A surface that mixes exposed hydrophobic groups with charged ones poses a double problem: a binder must cover the greasy parts without stranding the polar ones away from water. The site considered here, on the copper chaperone PCu(A)C from Acetobacteraceae, presented methionines and valines on β-strands, with several arginines nearby. The binder was a 64-residue miniprotein.

Target sequence: MKRRVLLATAALTLAGRGNAQPSSMLVAERAWSRPALARIGTAVTYLTLRNDGSAPVRVVGGSTDIAETVEIHESVVDNNVARMRPRPEGVAVPSGGSVRFQPNGLHLMLMKPRADLRAGQIFTITLRLDNGATLDVPVTVAAREPAAGHDGMHH

Starting binder sequence: QLFSFDPDTGTFTLRLDGDDQDKDYEFVFIFDRDGRLLGARNVTEDEDISADDAEILYRQFFEP

Here is the predicted structure of the unmutated complex.
């Protein structure tokens, strides 16, 4: 006796809805700021930007409610002086790549914070991309960079 | 090297400033010979920064 039909392909049942992953997604990771004093007039944010998309993305600026302005800066050594240079052209994150903002390198400079930044506080920076889109980044104020985990390089 | 030595005071200094054409801020951190942060100078605002406040500012930019 033969089996009858059947079968079915448990074929995809996604008909009628697009299930494509975003191909140009920029993701912010481990965004943090050290504590800061409003009376000094500066604060900084560090983060990693990862581009999971298929096209390059450029971050060209940002804003936040907790400071007057946000600029992209880079620390360099010039003539034996530490200098922080604005990067008005922004920062490109290649497709499938990442860029790390870290002490002595790239950072988001927050000019004239409206209040002290205290450890444990969370605030948002909105990054502006070259295509007009934005990315909201939750930032944690911490006394030191959060550990990435227990000694991951050595198991 | 980023540090300068001042023989008259026996201190080391580290200067942090902005772009040469846009001096929105300039800080000078002052250390004793043992590397202890004594304070800083906000050059743009012509103000002294206490050792405790200078520690907070220094950590923002330089501590890994």
């Amino acid at each position: 006796m033969k089996r009858r039909v059947l079968l079915a392909t448990a074929a995809l049942t996604l008909a009628g809805r697009g299930n494509a992953q975003p191909s140009s997604m920029l993701v912010a990771e481990r965004a943090w700021s050290r504590p800061a004093l409003a009376r000094i007039g500066t604060a900084v944010t560090y983060l990693t930007l990862r581009n999971d998309g298929s096209a390059p993305v450029r971050v060209v600026g940002g804003s936040t409610d907790i400071a007057e302005t946000v600029e992209i800066h880079e620390s360099v050594v010039d003539n034996n002086v530490a200098r922080m240079r604005p990067r008005p052209e922004g920062v490109a994150v290649p497709s499938g790549g990442s860029v790390r903002f870290q002490p002595n390198g790239l950072h988001l400079m927050l000019m004239k914070p409206r209040a002290d930044l205290r450890a444990g506080q969370i605030f948002t920076i909105t990054l502006r991309l070259d295509n007009g889109a934005t990315l909201d980044v939750p930032v944690t104020v911490a006394a030191r960079e959060p550990a990435a985990g227990h000694d991951g390089m050595h198991h | 090297q980023l540090f300068s030595f001042d023989p008259d005071t026996g201190t080391f200094t580290l200067r942090l400033d902005g772009d040469d054409q846009d001096k929105d801020y300039e800080f000078v951190f002052i250390f004793d010979r043992d590397g202890r942060l004594l304070g800083a100078r906000n050059v743009t605002e012509d103000e002294d920064i206490s050792a405790d406040d200078a520690e907070i500012l220094y950590r923002q930019f330089f501590e890994p």

None of these binders was made or assayed, and all structures and binding effects are computed predictions. Each trial mutated the best design so far, called the incumbent, and was compared with it; mutations were carried forward only where stated.

## Trial 1: R15K+G18W+F62T

R15K+G18W+F62T was predicted to impair binding. The binder's Arg15 had rested on target Val81 and its Phe62 on target Ala82, while its Gly18 only grazed the site. The variant could not be placed reliably, and no single mutation could be blamed.

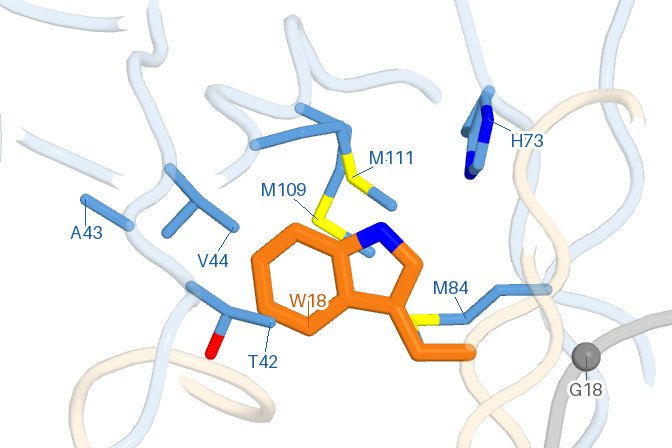
G18W laid onto the incumbent's pose near target Thr42, Met84 and Met109, with the old side chain gray, the new one orange and target residues blue. Only one of the repeated predictions is pictured each time, with dashes for its possible hydrogen bonds; only those that persist from model to model count as bonds in the text.

## Trial 2: F27M

F27M alone impaired predicted binding. The ring, on the binder's third strand, had lain against target Ile40. The variant's binding mode was uncertain, but a flexible methionine may have covered the isoleucine less well than a broad, rigid ring.

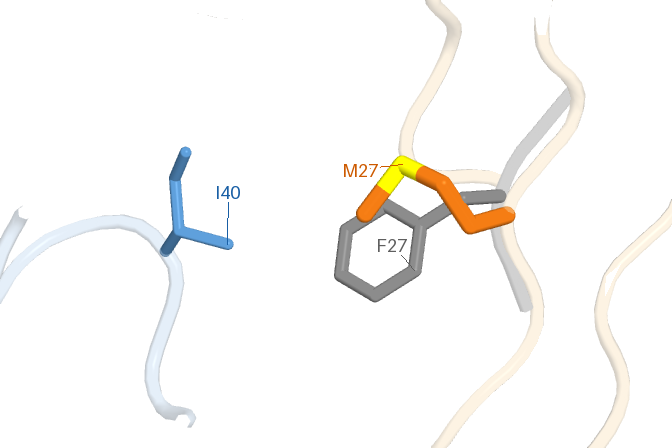
F27M beside target Ile40.

## Trial 3: F61H

With F61H, binding was predicted to be impaired. Phe61, on the binder's helix, had nestled against target Val44, Met84 and Met109. No dependable complex emerged, though a polar imidazole plausibly suited that hydrophobic patch less well.

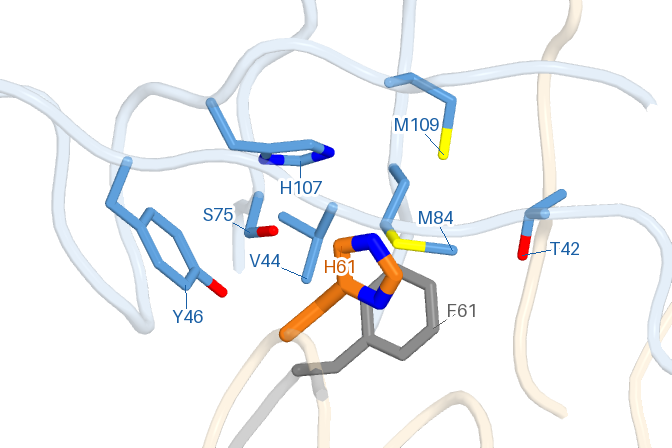
F61H among target Val44, Tyr46, Met84 and Met109.

## Trial 4: D17F+Y25W+F61K

D17F+Y25W+F61K was predicted to impair binding severely. Binder Asp17 had formed a salt bridge with target Arg83, and binder Tyr25 had covered target His73, Met84, Met109 and Met111. The new contacts were unresolved; a charged lysine facing the hydrophobic patch was one possible cause among several.

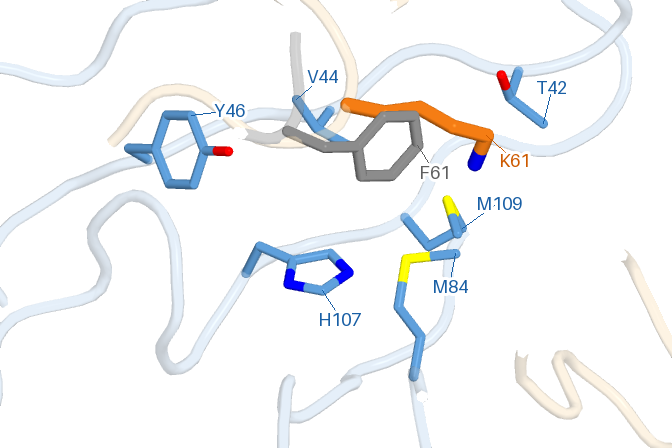
F61K superimposed on the incumbent's pose, with target Val44, Met84 and Met109.

## Trial 5: D17W+R59D+F61T

The combination D17W+R59D+F61T impaired modelled binding. It removed the acid that had paired with target Arg83 and the ring at binder position 61. Binder Arg59 had shared a backbone hydrogen bond with target Arg34, but without a trustworthy pose its fate was unknown.

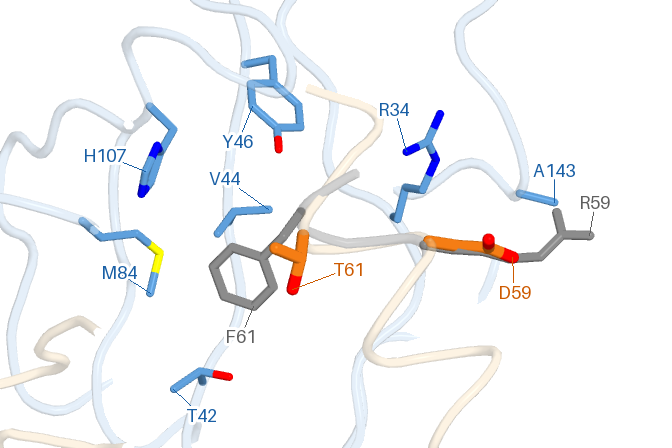
F61T and R59D laid onto the incumbent's pose, near target Arg34, Val44 and Met84.

## Trial 6: F61L+F62S

F61L+F62S greatly impaired predicted binding. Together, these neighbouring binder rings had covered target Val44, Ala82, Met84 and Met109. The variant found no clear placement, perhaps because leucine and serine offered too little nonpolar surface.

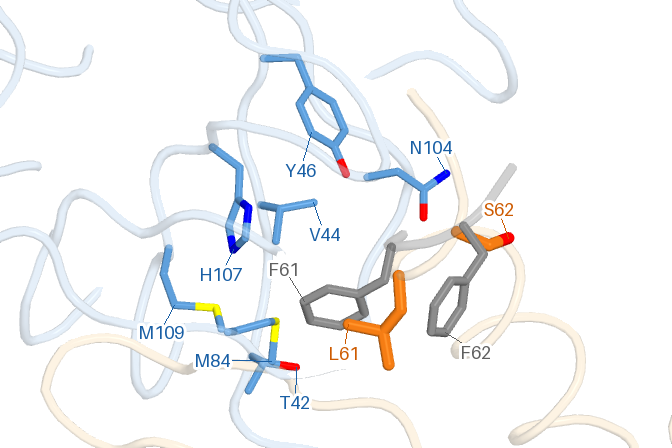
F61L and F62S overlaid on the incumbent's pose, with target Val44, Met84, Asn104 and Met109.

## Trial 7: D17A+F61H

D17A+F61H left predicted binding about unchanged, and the incumbent stayed. Binder Ala17 gave up the salt bridge but kept the backbone hydrogen bonds to target Ala82 and Met84. Binder His61 touched target Met84 and Met109 but missed Val44.

Since F61H alone had fared worse, D17A apparently compensated. One possible reason was that binder Lys23 no longer sat near the like charge of target Arg83.

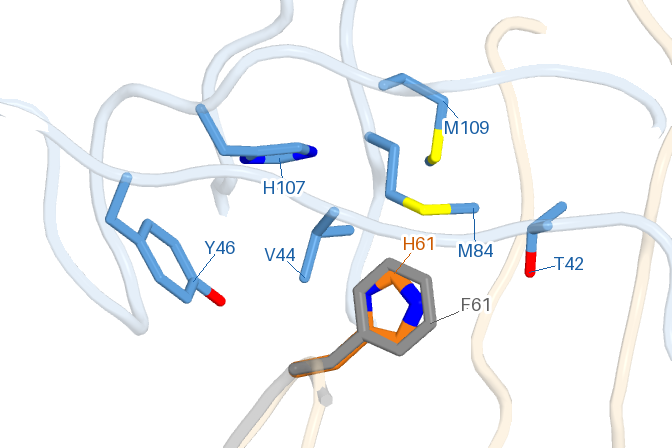
F61H with target Val44, Met84 and Met109.

## Trial 8: L16A+I56F

L16A+I56F was predicted to impair binding. Binder Leu16 had contacted target Ala82 and Met84, and binder Ile56 had met target Leu37. Shortening one may have left a gap, or enlarging the other caused crowding; the model was too uncertain to say.

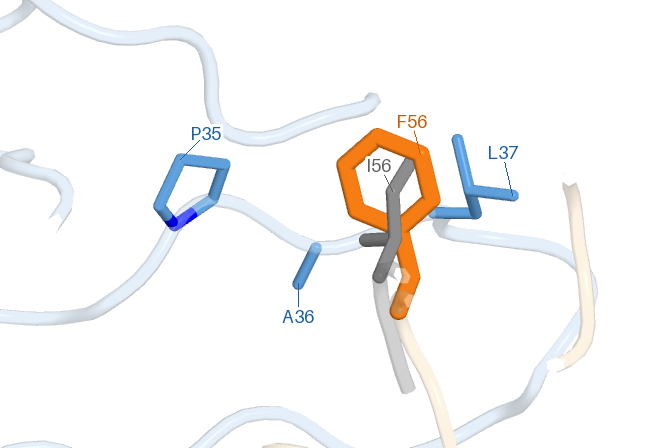
I56F beside target Pro35, Ala36 and Leu37.

## Trial 9: L16M

L16M was predicted to improve binding greatly, and the variant became the incumbent. On the binder's second strand, methionine touched target Ala82 and Met84, just as leucine had. Elsewhere, binder Phe62 gained contact with target Met84 and binder Asp17 settled against target Arg83, while binder Tyr25 lost target His73. An unbranched, flexible chain may have let the surfaces fit more closely, although these modest changes did not fully explain so large an effect.

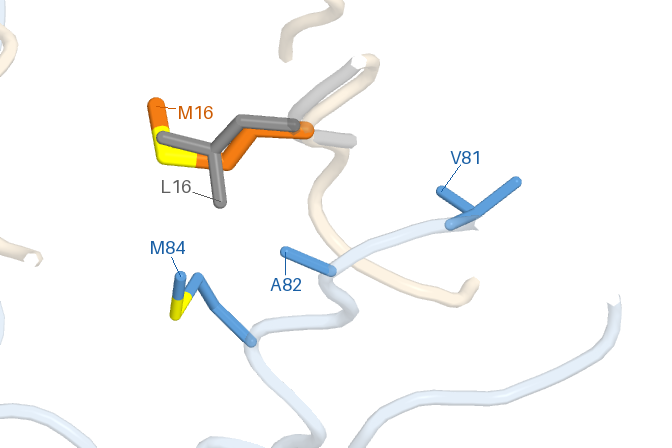
L16M with target Val81, Ala82 and Met84.

## Trial 10: D17R+L57M

D17R+L57M impaired computed binding. Binder Arg17 preserved the backbone pairing but put a positive charge beside target Arg83, where a salt bridge had been. Binder Met57 still touched target Ile40, whereas binder Phe27 no longer did, and other contacts rearranged. Repulsion was a likely contributor, though it was not isolated.

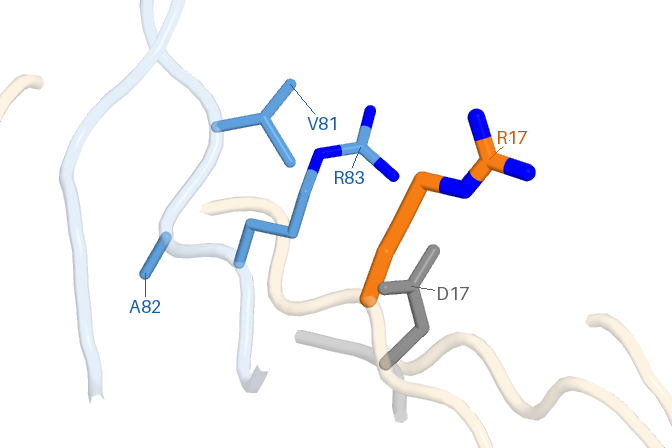
D17R alongside target Val81, Ala82 and Arg83.

## Trial 11: L57F+F61L+E63Y

For L57F+F61L+E63Y, the prediction was sharply impaired binding. Binder Leu57 had leaned on target Ile40 and binder Glu63 on target Arg34. No reliable structure resulted. This variant shared F61L with trial 6, which cast suspicion on the loss of the ring without proving it responsible.

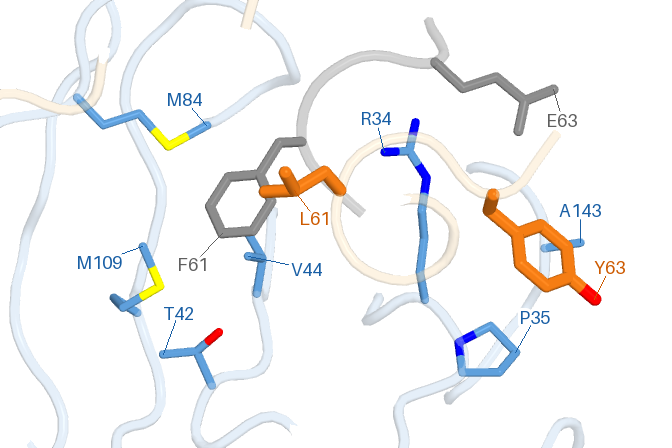
F61L and E63Y near target Arg34, Val44, Met84 and Met109.

## Trial 12: F61G

F61G was predicted to impair binding severely. Glycine removed the whole side chain that had met target Val44, Met84 and Met109, and the complex became ill defined. Lost packing was the simplest reading, although glycine also tends to destabilize helices.

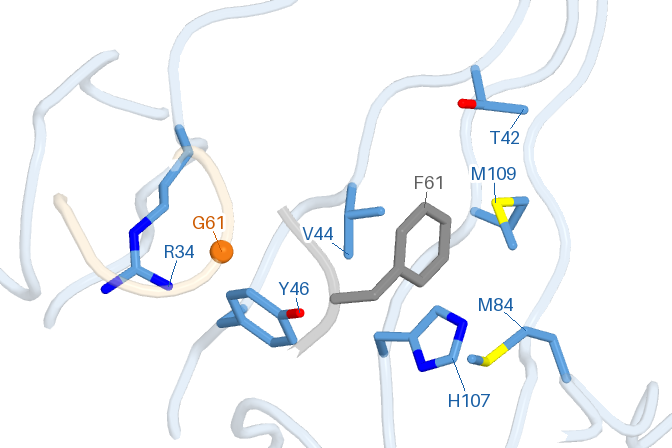
F61G placed on the incumbent's pose, with target Val44, Met84 and Met109.

## Trial 13: D17A+G18F

D17A+G18F improved predicted binding, and both mutations were carried forward. Where glycine had hardly reached the target, binder Phe18 lay against target Thr42, Met84, Met109 and Met111. Binder Ala17 lost its hold on target Arg83 but retained the backbone pairing.

The pose shifted: binder Gln60 gained a hydrogen bond to target Thr42, binder Asp20 reached target Met111, and binder Met16 left target Ala82. Aromatic rings pack well against polarizable methionine sulfur, which probably helped, but the alanine may also have contributed.

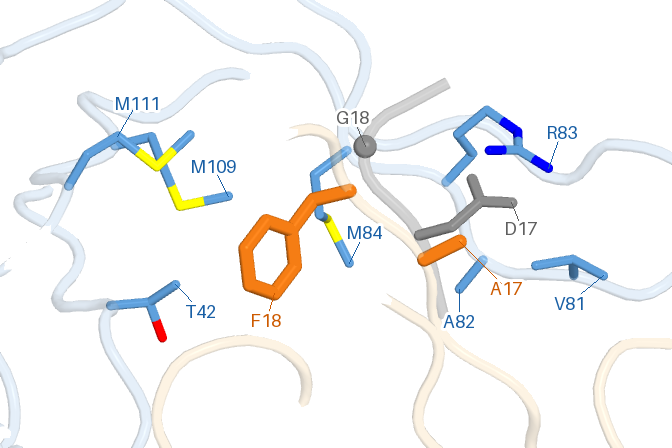
D17A and G18F with target Thr42, Arg83, Met84, Met109 and Met111.

## Trial 14: E55R+P64I

E55R+P64I made no appreciable difference to predicted binding and was not kept. Binder position 55 had no lasting target contact with either charge. At the binder's C-terminus, Ile64 merely brushed target Arg34, Pro103 and Asn104, where proline had made a backbone hydrogen bond to that arginine.

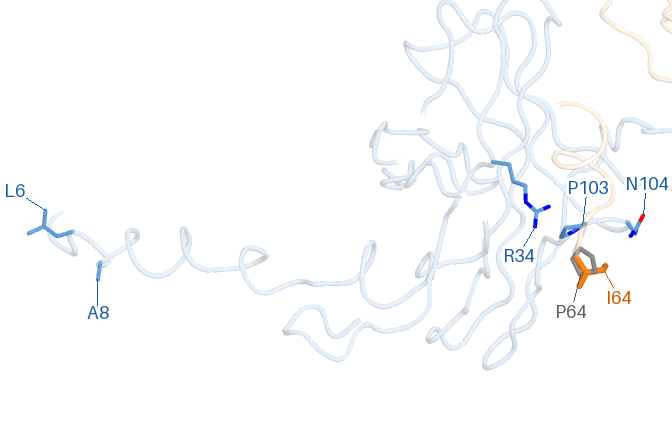
P64I near target Arg34, Pro103 and Asn104.

## Trial 15: F61H

In the current incumbent, F61H was predicted to impair binding greatly. The histidine kept contact with target Met84 and Met109 and a backbone hydrogen bond with target Asn104, but again lost Val44. Binder Asp20 also parted from target Met111. Poorer hydrophobic coverage fitted the result, though the contacts did not clearly show why the penalty exceeded that in trial 3.

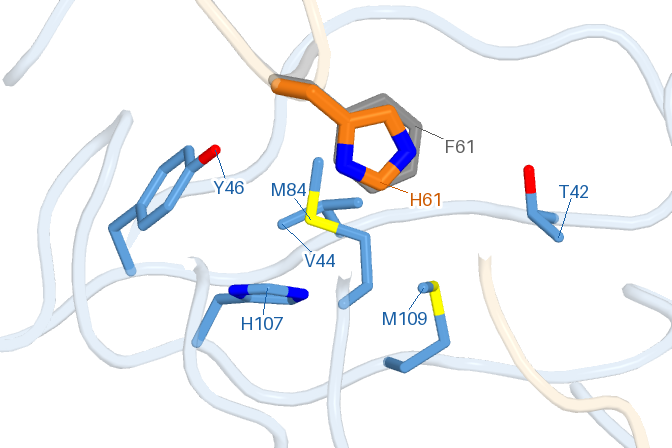
F61H facing target Val44, Met84, His107 and Met109.

## Trial 16: M16D+I56E

M16D+I56E strongly impaired modelled binding. The original binder side chains had made nonpolar contacts with target Met84 and Leu37, respectively. No convincing arrangement was found, as might be expected if carboxylates had to shed water against hydrophobic partners.

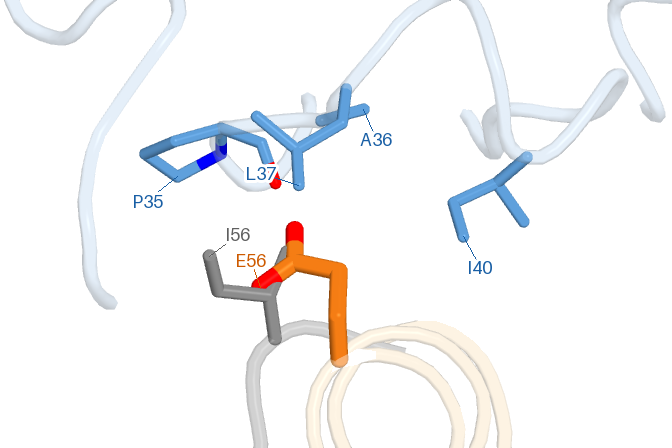
I56E near target Pro35, Ala36, Leu37 and Ile40.

## Trial 17: F62W

F62W was predicted to impair binding. The tryptophan still covered target Ala82 and Met84 and made hydrogen bonds with target Asn104 and Arg34. However, binder Glu63 lost its contacts with that arginine, and binder Asp20 lost target Met111. The larger ring seemed to be accommodated at the expense of other interactions.

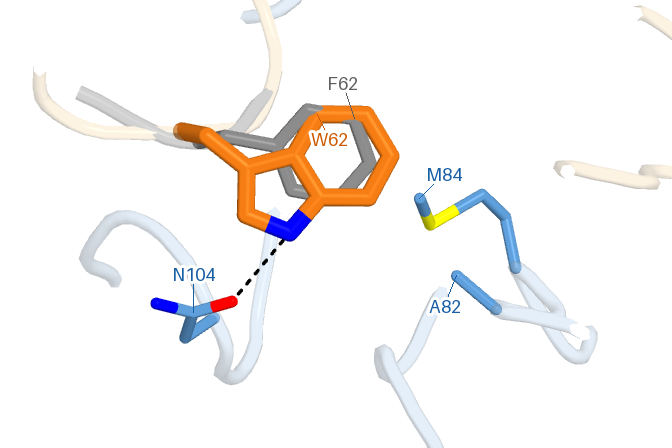
F62W with target Ala82, Met84 and Asn104.

## Trial 18: S4V+D20S+D22G

S4V+D20S+D22G was predicted to improve binding and replaced the incumbent. Binder Ser20 stayed against target Met111 and added a hydrogen bond to target Glu71, an acid better matched by a hydroxyl than by another carboxylate. Binder Phe18 also reached target His73, and binder Asp19 met target Pro86. The binder's Val4 only skimmed target Asn80 and its Gly22 made no steady contact, so the serine offered the most direct explanation, though it was never tried alone.

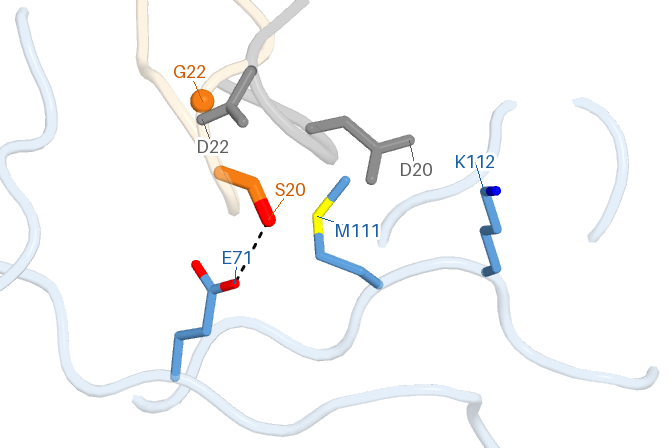
D20S and D22G with target Glu71, Met111 and Lys112.

## The final design

The variant from trial 18 was the best overall. It carried S4V+L16M+D17A+G18F+D20S+D22G, had a confidently modelled interface, and was predicted to bind far better than the start.

Final binder sequence: QLFVFDPDTGTFTLRMAFDSQGKDYEFVFIFDRDGRLLGARNVTEDEDISADDAEILYRQFFEP

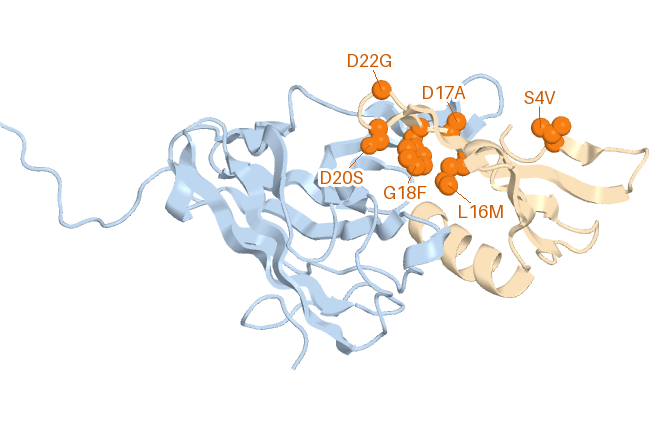
The whole final complex, with the target pale blue, the binder pale orange and side chains that differ from the start as orange spheres.

## What the target wanted

The predictions favored a binder strand paired through its backbone with target Ala82 and Met84, together with hydrophobic cover over target Val44, Met84, Met109 and Met111. On the binder, that meant methionine rather than leucine at 16, phenylalanine at 61, and phenylalanine rather than tryptophan at 62. Binder Phe27, Ile56 and Leu57 covered a second patch at target Leu37 and Ile40, while binder Asp53 and Glu63 paired with target Arg39 and Arg34.

With support only from combined mutations, the predictions also favored a small residue at binder position 17, phenylalanine at 18 and a neutral hydrogen-bond donor at 20. The salt bridge to target Arg83 appeared dispensable. The changes to avoid were replacing the phenyl rings at binder positions 27, 62 and especially 61 and, less certainly, putting acids at 16 and 56 or a positive charge at 17.